Interviewer: The target is a DUF2622 domain-containing protein: MSKYIVRVELRDSESADYNELHEKMNAFGFYRFAKFTGSDDFYNLPDAEYMFYGTKATETVSYVGHLAKNVAEKIRKNPKVVVTEVKDLFQLGLDKF

The starting nanobody is: EVQLVESGGGLVQPGGSLRLSCAASGFTLSETTNIGWVRRAPGKGEELVAVIFRVIDRTWYADSVKGRFTISADISKNTAYLQMNSLRVEDTAVYYCARGDFYGRKVSPSAYWGQGTLVTVSS

A model of the two together, with the target as the first chain:
């Protein structure tokens, strides 16, 4: 199972746009929380970050990026998207889910 | 059109059991990343009770119900369930099924909610 941290920033947005973004992203498997090494608990990710769990070989970095961009474009044109495949996750100061 | 319909509430004595159902329509549970149960009691705010995280096949429970309640889903029936055992008077509430991200243990303003089903635990 591959793990991806995804950051999305909308252009020319208002705060209500991010509420809609979070719901639409969640429907496609982009979570705003993650499990970190050394704990069975889930922690809330910082704003603008999502976790995507790749369970299929076709769910590559570029696939996840295009999916995130397609979802975000339903709200605002030309969103900024960065996808990072991660091996390990460490956090300080995050709130427990 | 996305709809969630709760059922299975009723009057039960302390120590009893109930099973709540949440029938989904307008989407399939296989498309949904999170389904959860939220309750509202008189004079209290919302409490997120249980969530199933479909993609990672995980469940979360509030400490107040852990060990007594079990959330599950039957994909073939497009229905989620909440099995409530060892019920207590403080479990009395209207129980809602919701679809959303549940960030911060809250239901987003953009989340889809059912109409709720009343559970009363009383002698």

No binder here has been made or tested; all structures and binding effects are predictions.

Numbering each chain sequentially, does the nanobody with N34Q/R105G still hold onto the target as well as before?

Designer: Yes, about as well, by prediction. In CDR1, Q34 keeps the hydrogen bond to target N26 and adds packing against target N26 and Y31. In CDR3, G105 gives up arginine's packing and backbone bond with target F97. Gain and loss may cancel. The start remains the parent, the design that further swaps build on.

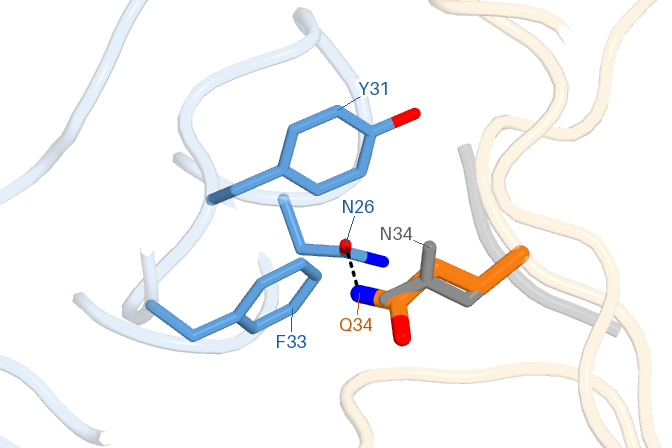
N34Q near target N26, Y31 and F33, with the old side chain gray, the new one orange and target residues blue. Here and below, any dashes link polar atoms that lie close in one sampled model; the description keeps to bonds found in a majority of the models.

Interviewer: Is binding lost with F53M/F102V?

Designer: Yes, predicted binding declines. The parent's F53 rests against target F33 and F97, while its F102 only grazes F97. This candidate cannot be placed reliably, so lost aromatic packing is only a possible cause.

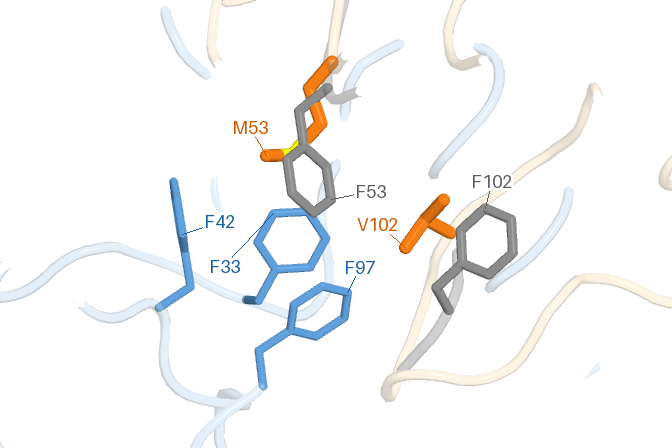
F53M/F102V beside target F33, F42 and F97.

Interviewer: Is binding enhanced by F53I/R58L?

Designer: Yes, greatly enhanced in the prediction, and this becomes the parent. In CDR2, I53 nestles among target Y31, F33, F42 and Y53. The binder's R58 puts a positive charge near target K35, whereas L58 lies against that lysine and keeps contact with target F42. Less repulsion and a better hydrophobic fit could both contribute.

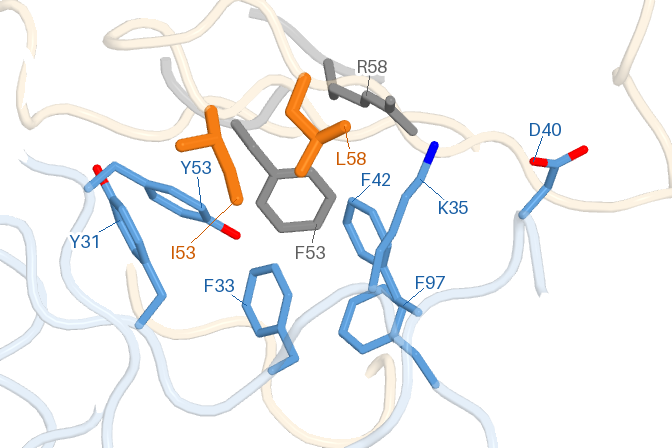
F53I/R58L among target Y31, F33, K35, F42 and Y53.

Interviewer: Does the D101E/F102E candidate hold on as well as this parent?

Designer: No, it is predicted to hold on far less well. The parent's D101 forms a salt bridge with target R32, and its F102 leans on target F97. No dependable bound structure emerges, but a longer acid may misalign the bridge, and a charge probably suits the aromatic neighbour poorly.

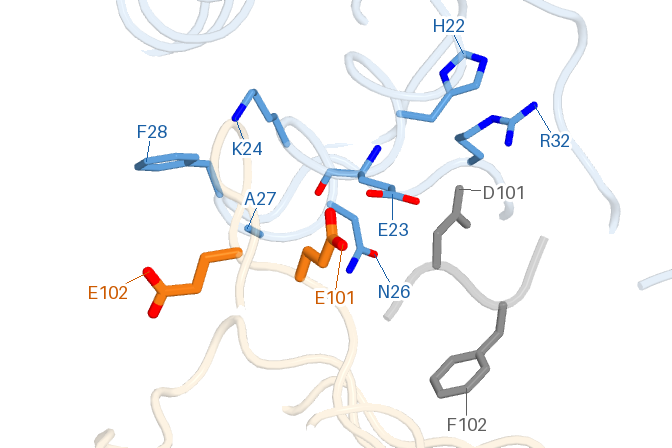
D101E/F102E laid onto the parent's pose, near target H22, E23, N26 and R32.

Interviewer: Is binding lost with F102M/S108G?

Designer: No, predicted binding is gained, and both swaps carry forward. M102 keeps the contact with target F97, while G108 drops a faint one with target E23. The binder's D101 trades packing at target N26 for H22 and gains a backbone hydrogen bond with target E23. Perhaps the more flexible residues let CDR3 settle better.

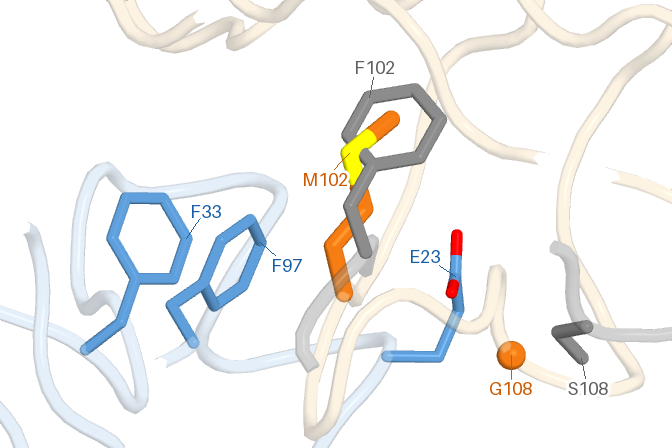
F102M/S108G with target E23, F33 and F97.

Interviewer: Does Y103T/S110G enhance binding?

Designer: No, modelled binding is sharply diminished. T103 still meets target R32 and N44 but lacks tyrosine's hydrogen bond to the backbone of target L45, presumably for want of reach. G110 retains little of serine's contact with target E23, and the binder's M102 loses its packing against target F97.

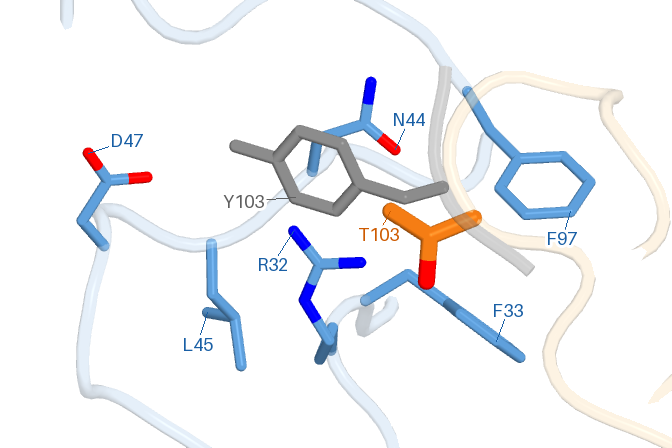
Y103T near target R32, N44 and L45.

Interviewer: With G100Y/Y103R, does the nanobody hold on as well as before?

Designer: No, far less well, according to the prediction. The parent's G100 bonds through its backbone to target N26, and its Y103 lies against target R32. The candidate's placement is uncertain. A ring replacing glycine could crowd the loop, and the new arginine could repel the target's.

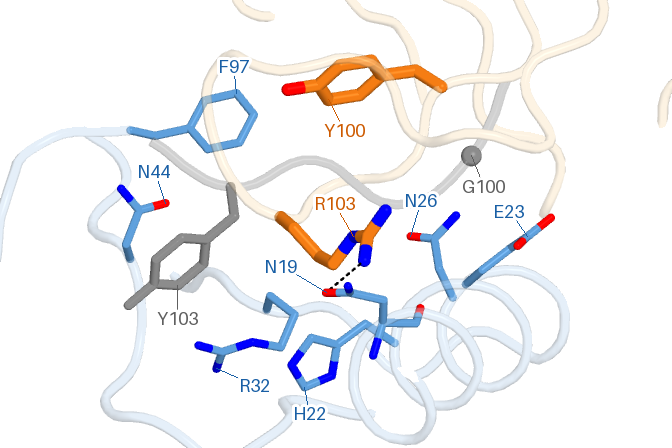
G100Y/Y103R with target E23, N26, R32 and N44.

Interviewer: Does N34Q/S110N cost any binding?

Designer: No, a gain is predicted, making this the parent. Q34 exchanges asparagine's hydrogen bond to target N26 for broader packing across target N26, Y31 and F33. N110 stays against target E23 and adds a hydrogen bond to the backbone of target N19. Extra reach may help at either position.

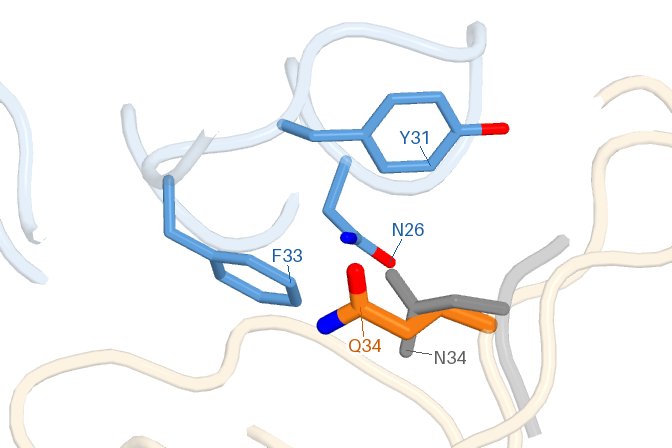
N34Q beside target N26, Y31 and F33.

Interviewer: Is binding enhanced by L58V/T59Y?

Designer: No, computed binding is essentially unaltered, and the parent stays. V58 keeps contact with target F42, though not F33. Y59 finds no lasting partner, where threonine only skims target F42. A smaller hydrophobic residue thus seems tolerable at binder position 58.

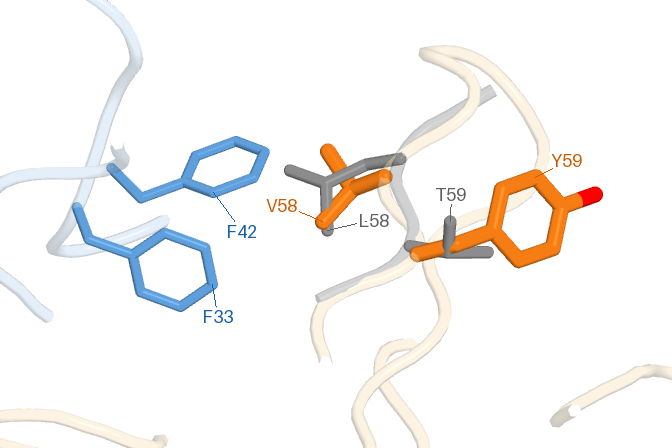
L58V/T59Y near target F33 and F42.

Interviewer: Does I56L/R105L keep the parent's hold on the target?

Designer: No, the expected hold is much weaker. The parent's I56 touches target M1 and Y53, and its R105 bonds to the backbone of target F97. Leucine branches differently from isoleucine and lacks arginine's polar tip, but without a trustworthy bound structure the cause remains open.

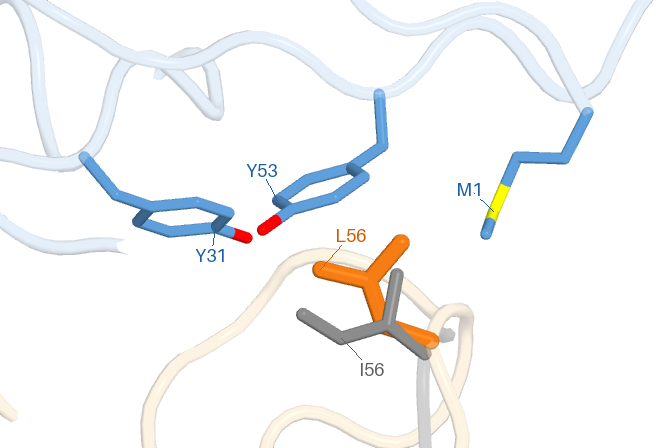
I56L with target M1, Y31 and Y53.

Interviewer: Is binding lost with D101R/G104H?

Designer: Yes, predicted binding declines steeply. R101 forms a salt bridge with target E23 in place of aspartate's bridge to target R32. H104 hydrogen-bonds to target N44, as glycine's backbone does, and also presses against it, but the binder's Y103 loses its packing with target R32 and N44. The new contacts apparently cannot replace that arrangement.

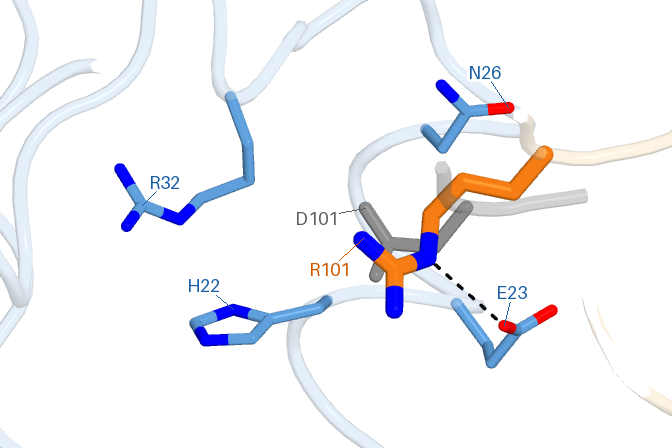
D101R among target H22, E23, N26 and R32.

Interviewer: Does Y103L/Y112I strengthen binding?

Designer: No, computed binding is diminished. L103 still lies against target R32 and N44, but its side chain cannot hydrogen-bond to target L45. I112 loses a glancing contact with target E23. This suggests that packing alone may not match what tyrosine offers at binder position 103.

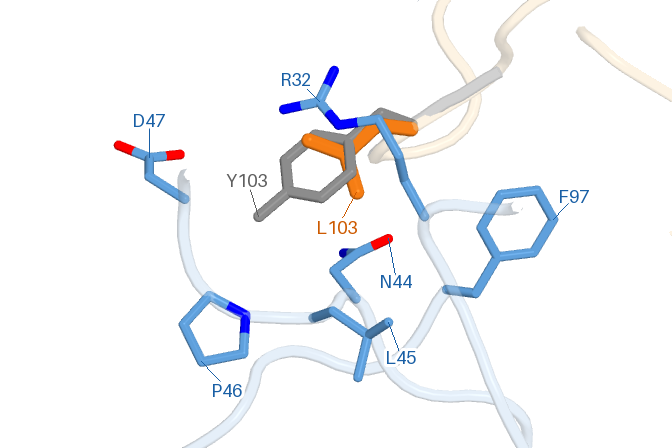
Y103L beside target R32, N44 and L45.

Interviewer: Does the V55W/R105W candidate hold on as well as the parent?

Designer: No, it is modelled as holding on far less well. W55 meets target T55 just as valine does, but W105 loses arginine's contacts with target F97. The whole binder shifts, and its D101 loses contacts with target H22 and E23. One or both bulky rings may be hard to accommodate.

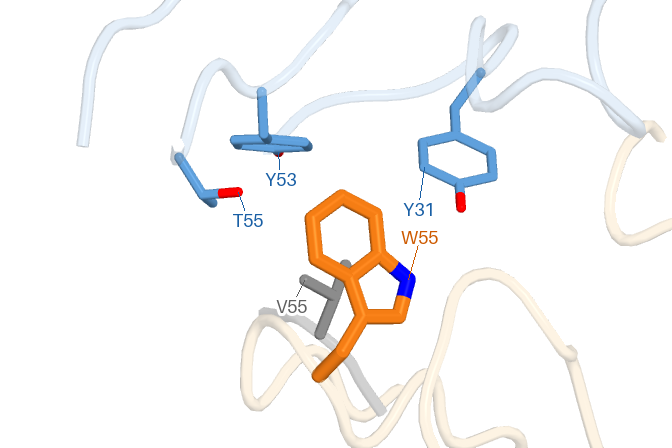
V55W near target Y31, Y53 and T55.

Interviewer: Is binding lost with L58S/R105M?

Designer: Yes, a large decline is predicted, with no clear way of sitting on the target. Small, polar serine probably cannot replace leucine against target F33 and F42, and methionine's side chain cannot donate a hydrogen bond to the backbone of target F97. Either swap could be responsible.

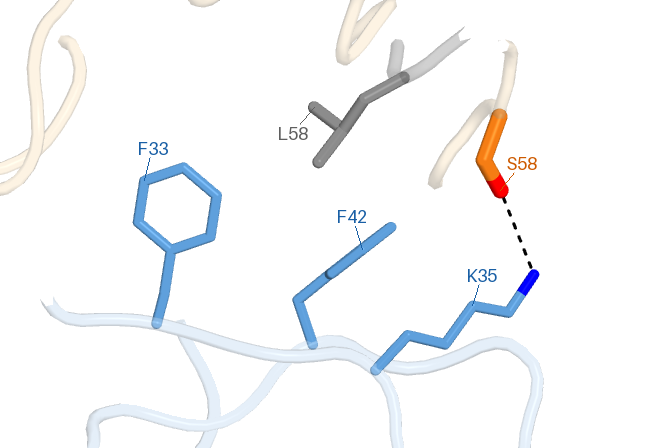
L58S with target F33, K35 and F42.

Interviewer: Is binding enhanced by Q34P/M102F?

Designer: No, it is greatly diminished in the prediction. P34 keeps target N26 and Y31 but loses F33. F102 sits more firmly against target F97 than methionine does, yet the binder's D101 loses contacts with target H22 and E23. Proline may strain the backbone, though its effect is not isolated.

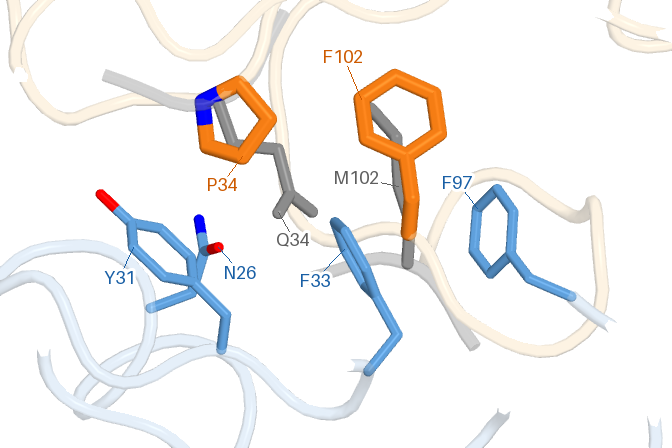
Q34P/M102F among target N26, Y31, F33 and F97.

Interviewer: With Y103E/Y112D, is the hold as good as before?

Designer: No, the predicted hold is weaker. E103 gains a salt bridge to target R32 but loses the bond to target L45. D112 gives up a faint contact with target E23, and the binder's D101 now sits near that like charge. The added bridge seems insufficient to offset these changes.

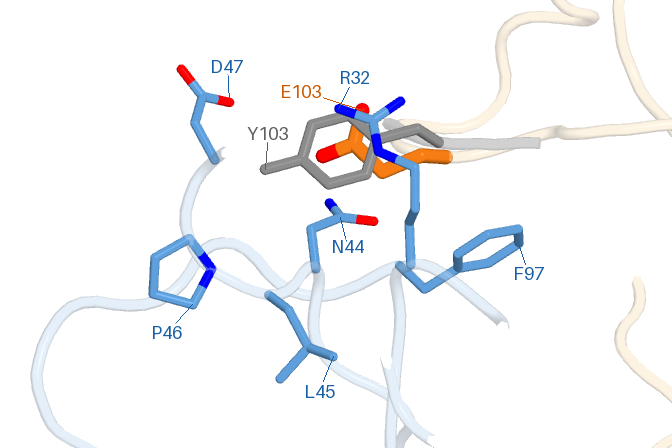
Y103E near target R32, N44, L45 and D47.

Interviewer: Does binding suffer with T32V/Y103T?

Designer: Yes, modelled binding falls sharply. V32 preserves a backbone hydrogen bond with target Y31 and adds packing there. T103, however, touches target F33 instead of R32, N44 and L45, and the binder's D101 loses contacts too. Disruption in CDR3 plausibly outweighs the extra CDR1 contact.

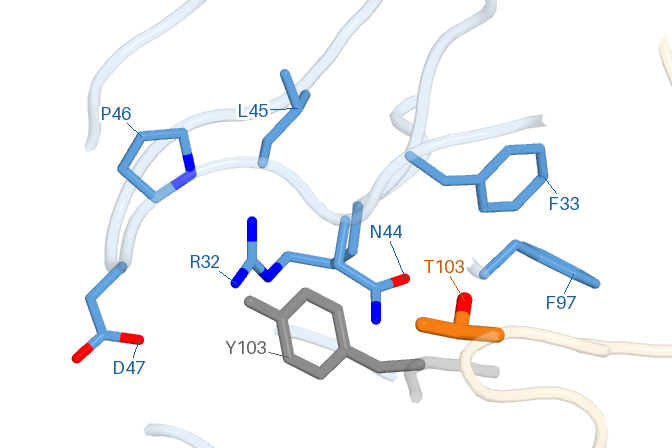
Y103T with target R32, F33, N44 and L45.

Interviewer: Does V55I/G100D enhance binding?

Designer: No, expected binding is much diminished. I55 only brushes target T55, where valine makes firm contact. D100 hydrogen-bonds to target N26 but brings a negative charge near target E23, which glycine merely skims. Repulsion and poorer fit are both plausible.

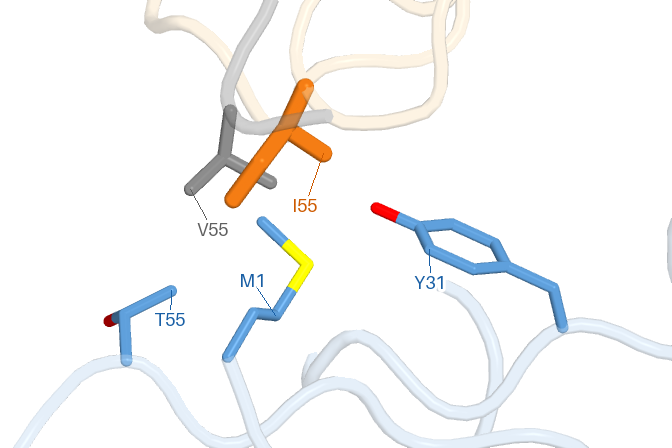
V55I beside target M1, Y31 and T55.

Interviewer: Does the Y103S/N110S candidate still hold on as well?

Designer: No, it is predicted to hold on less well. S103 keeps target R32 but loses N44 and L45. S110 stays against target E23 without the bond to target N19. Both serines seem too short to reach those parts of the target's backbone.

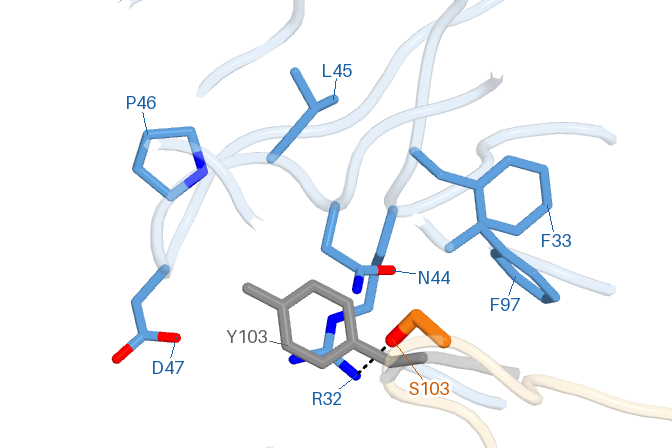
Y103S near target R32, N44 and L45.

Interviewer: Which candidate ranks best overall?

Designer: The one combining F53I/R58L, F102M/S108G and N34Q/S110N. It is predicted to bind far better than the start, with a confidently modelled interface.

Its sequence is: EVQLVESGGGLVQPGGSLRLSCAASGFTLSETTQIGWVRRAPGKGEELVAVIIRVIDLTWYADSVKGRFTISADISKNTAYLQMNSLRVEDTAVYYCARGDMYGRKVGPNAYWGQGTLVTVSS

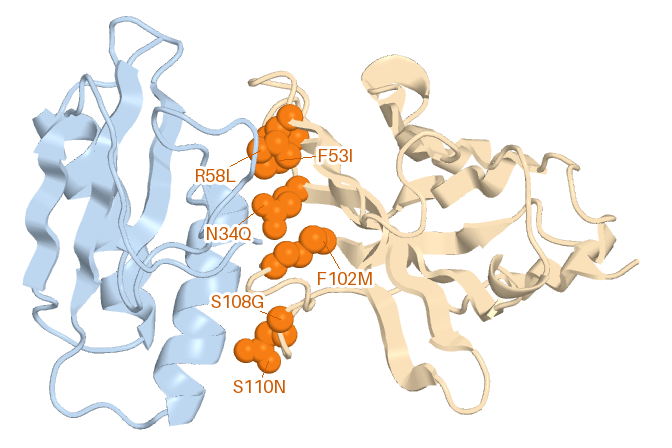
The whole final complex, with the target pale blue, the binder pale orange and side chains that differ from the start as orange spheres.

Interviewer: What does this target want from a binder?

Designer: The predictions favor moderately sized hydrophobic side chains in CDR2. The binder's I53, I56 and L58, helped by Q34 in CDR1, cover the aromatic patch of target Y31, F33, F42 and Y53, while the binder's L48 and W60 meet target F97.

In CDR3 they favor well-placed polar groups: D101 for the salt bridge to target R32, Y103 to lie against target R32 and N44 while bonding to L45, and N110 to reach the backbone of target N19. The favored loop also has M102 and glycines at 100, 104 and 108. Its R105 engages target F97, although glycine there is tolerated alongside N34Q.

Because the swaps come in pairs, single-position lessons remain inferences. Still, the predictions argue against replacing the binder's D101 or Y103, enlarging its G100, or putting proline at 34, serine at 58 or a large hydrophobic residue at 105. They also favor keeping positive charge away from target K35 and extra negative charge away from target E23.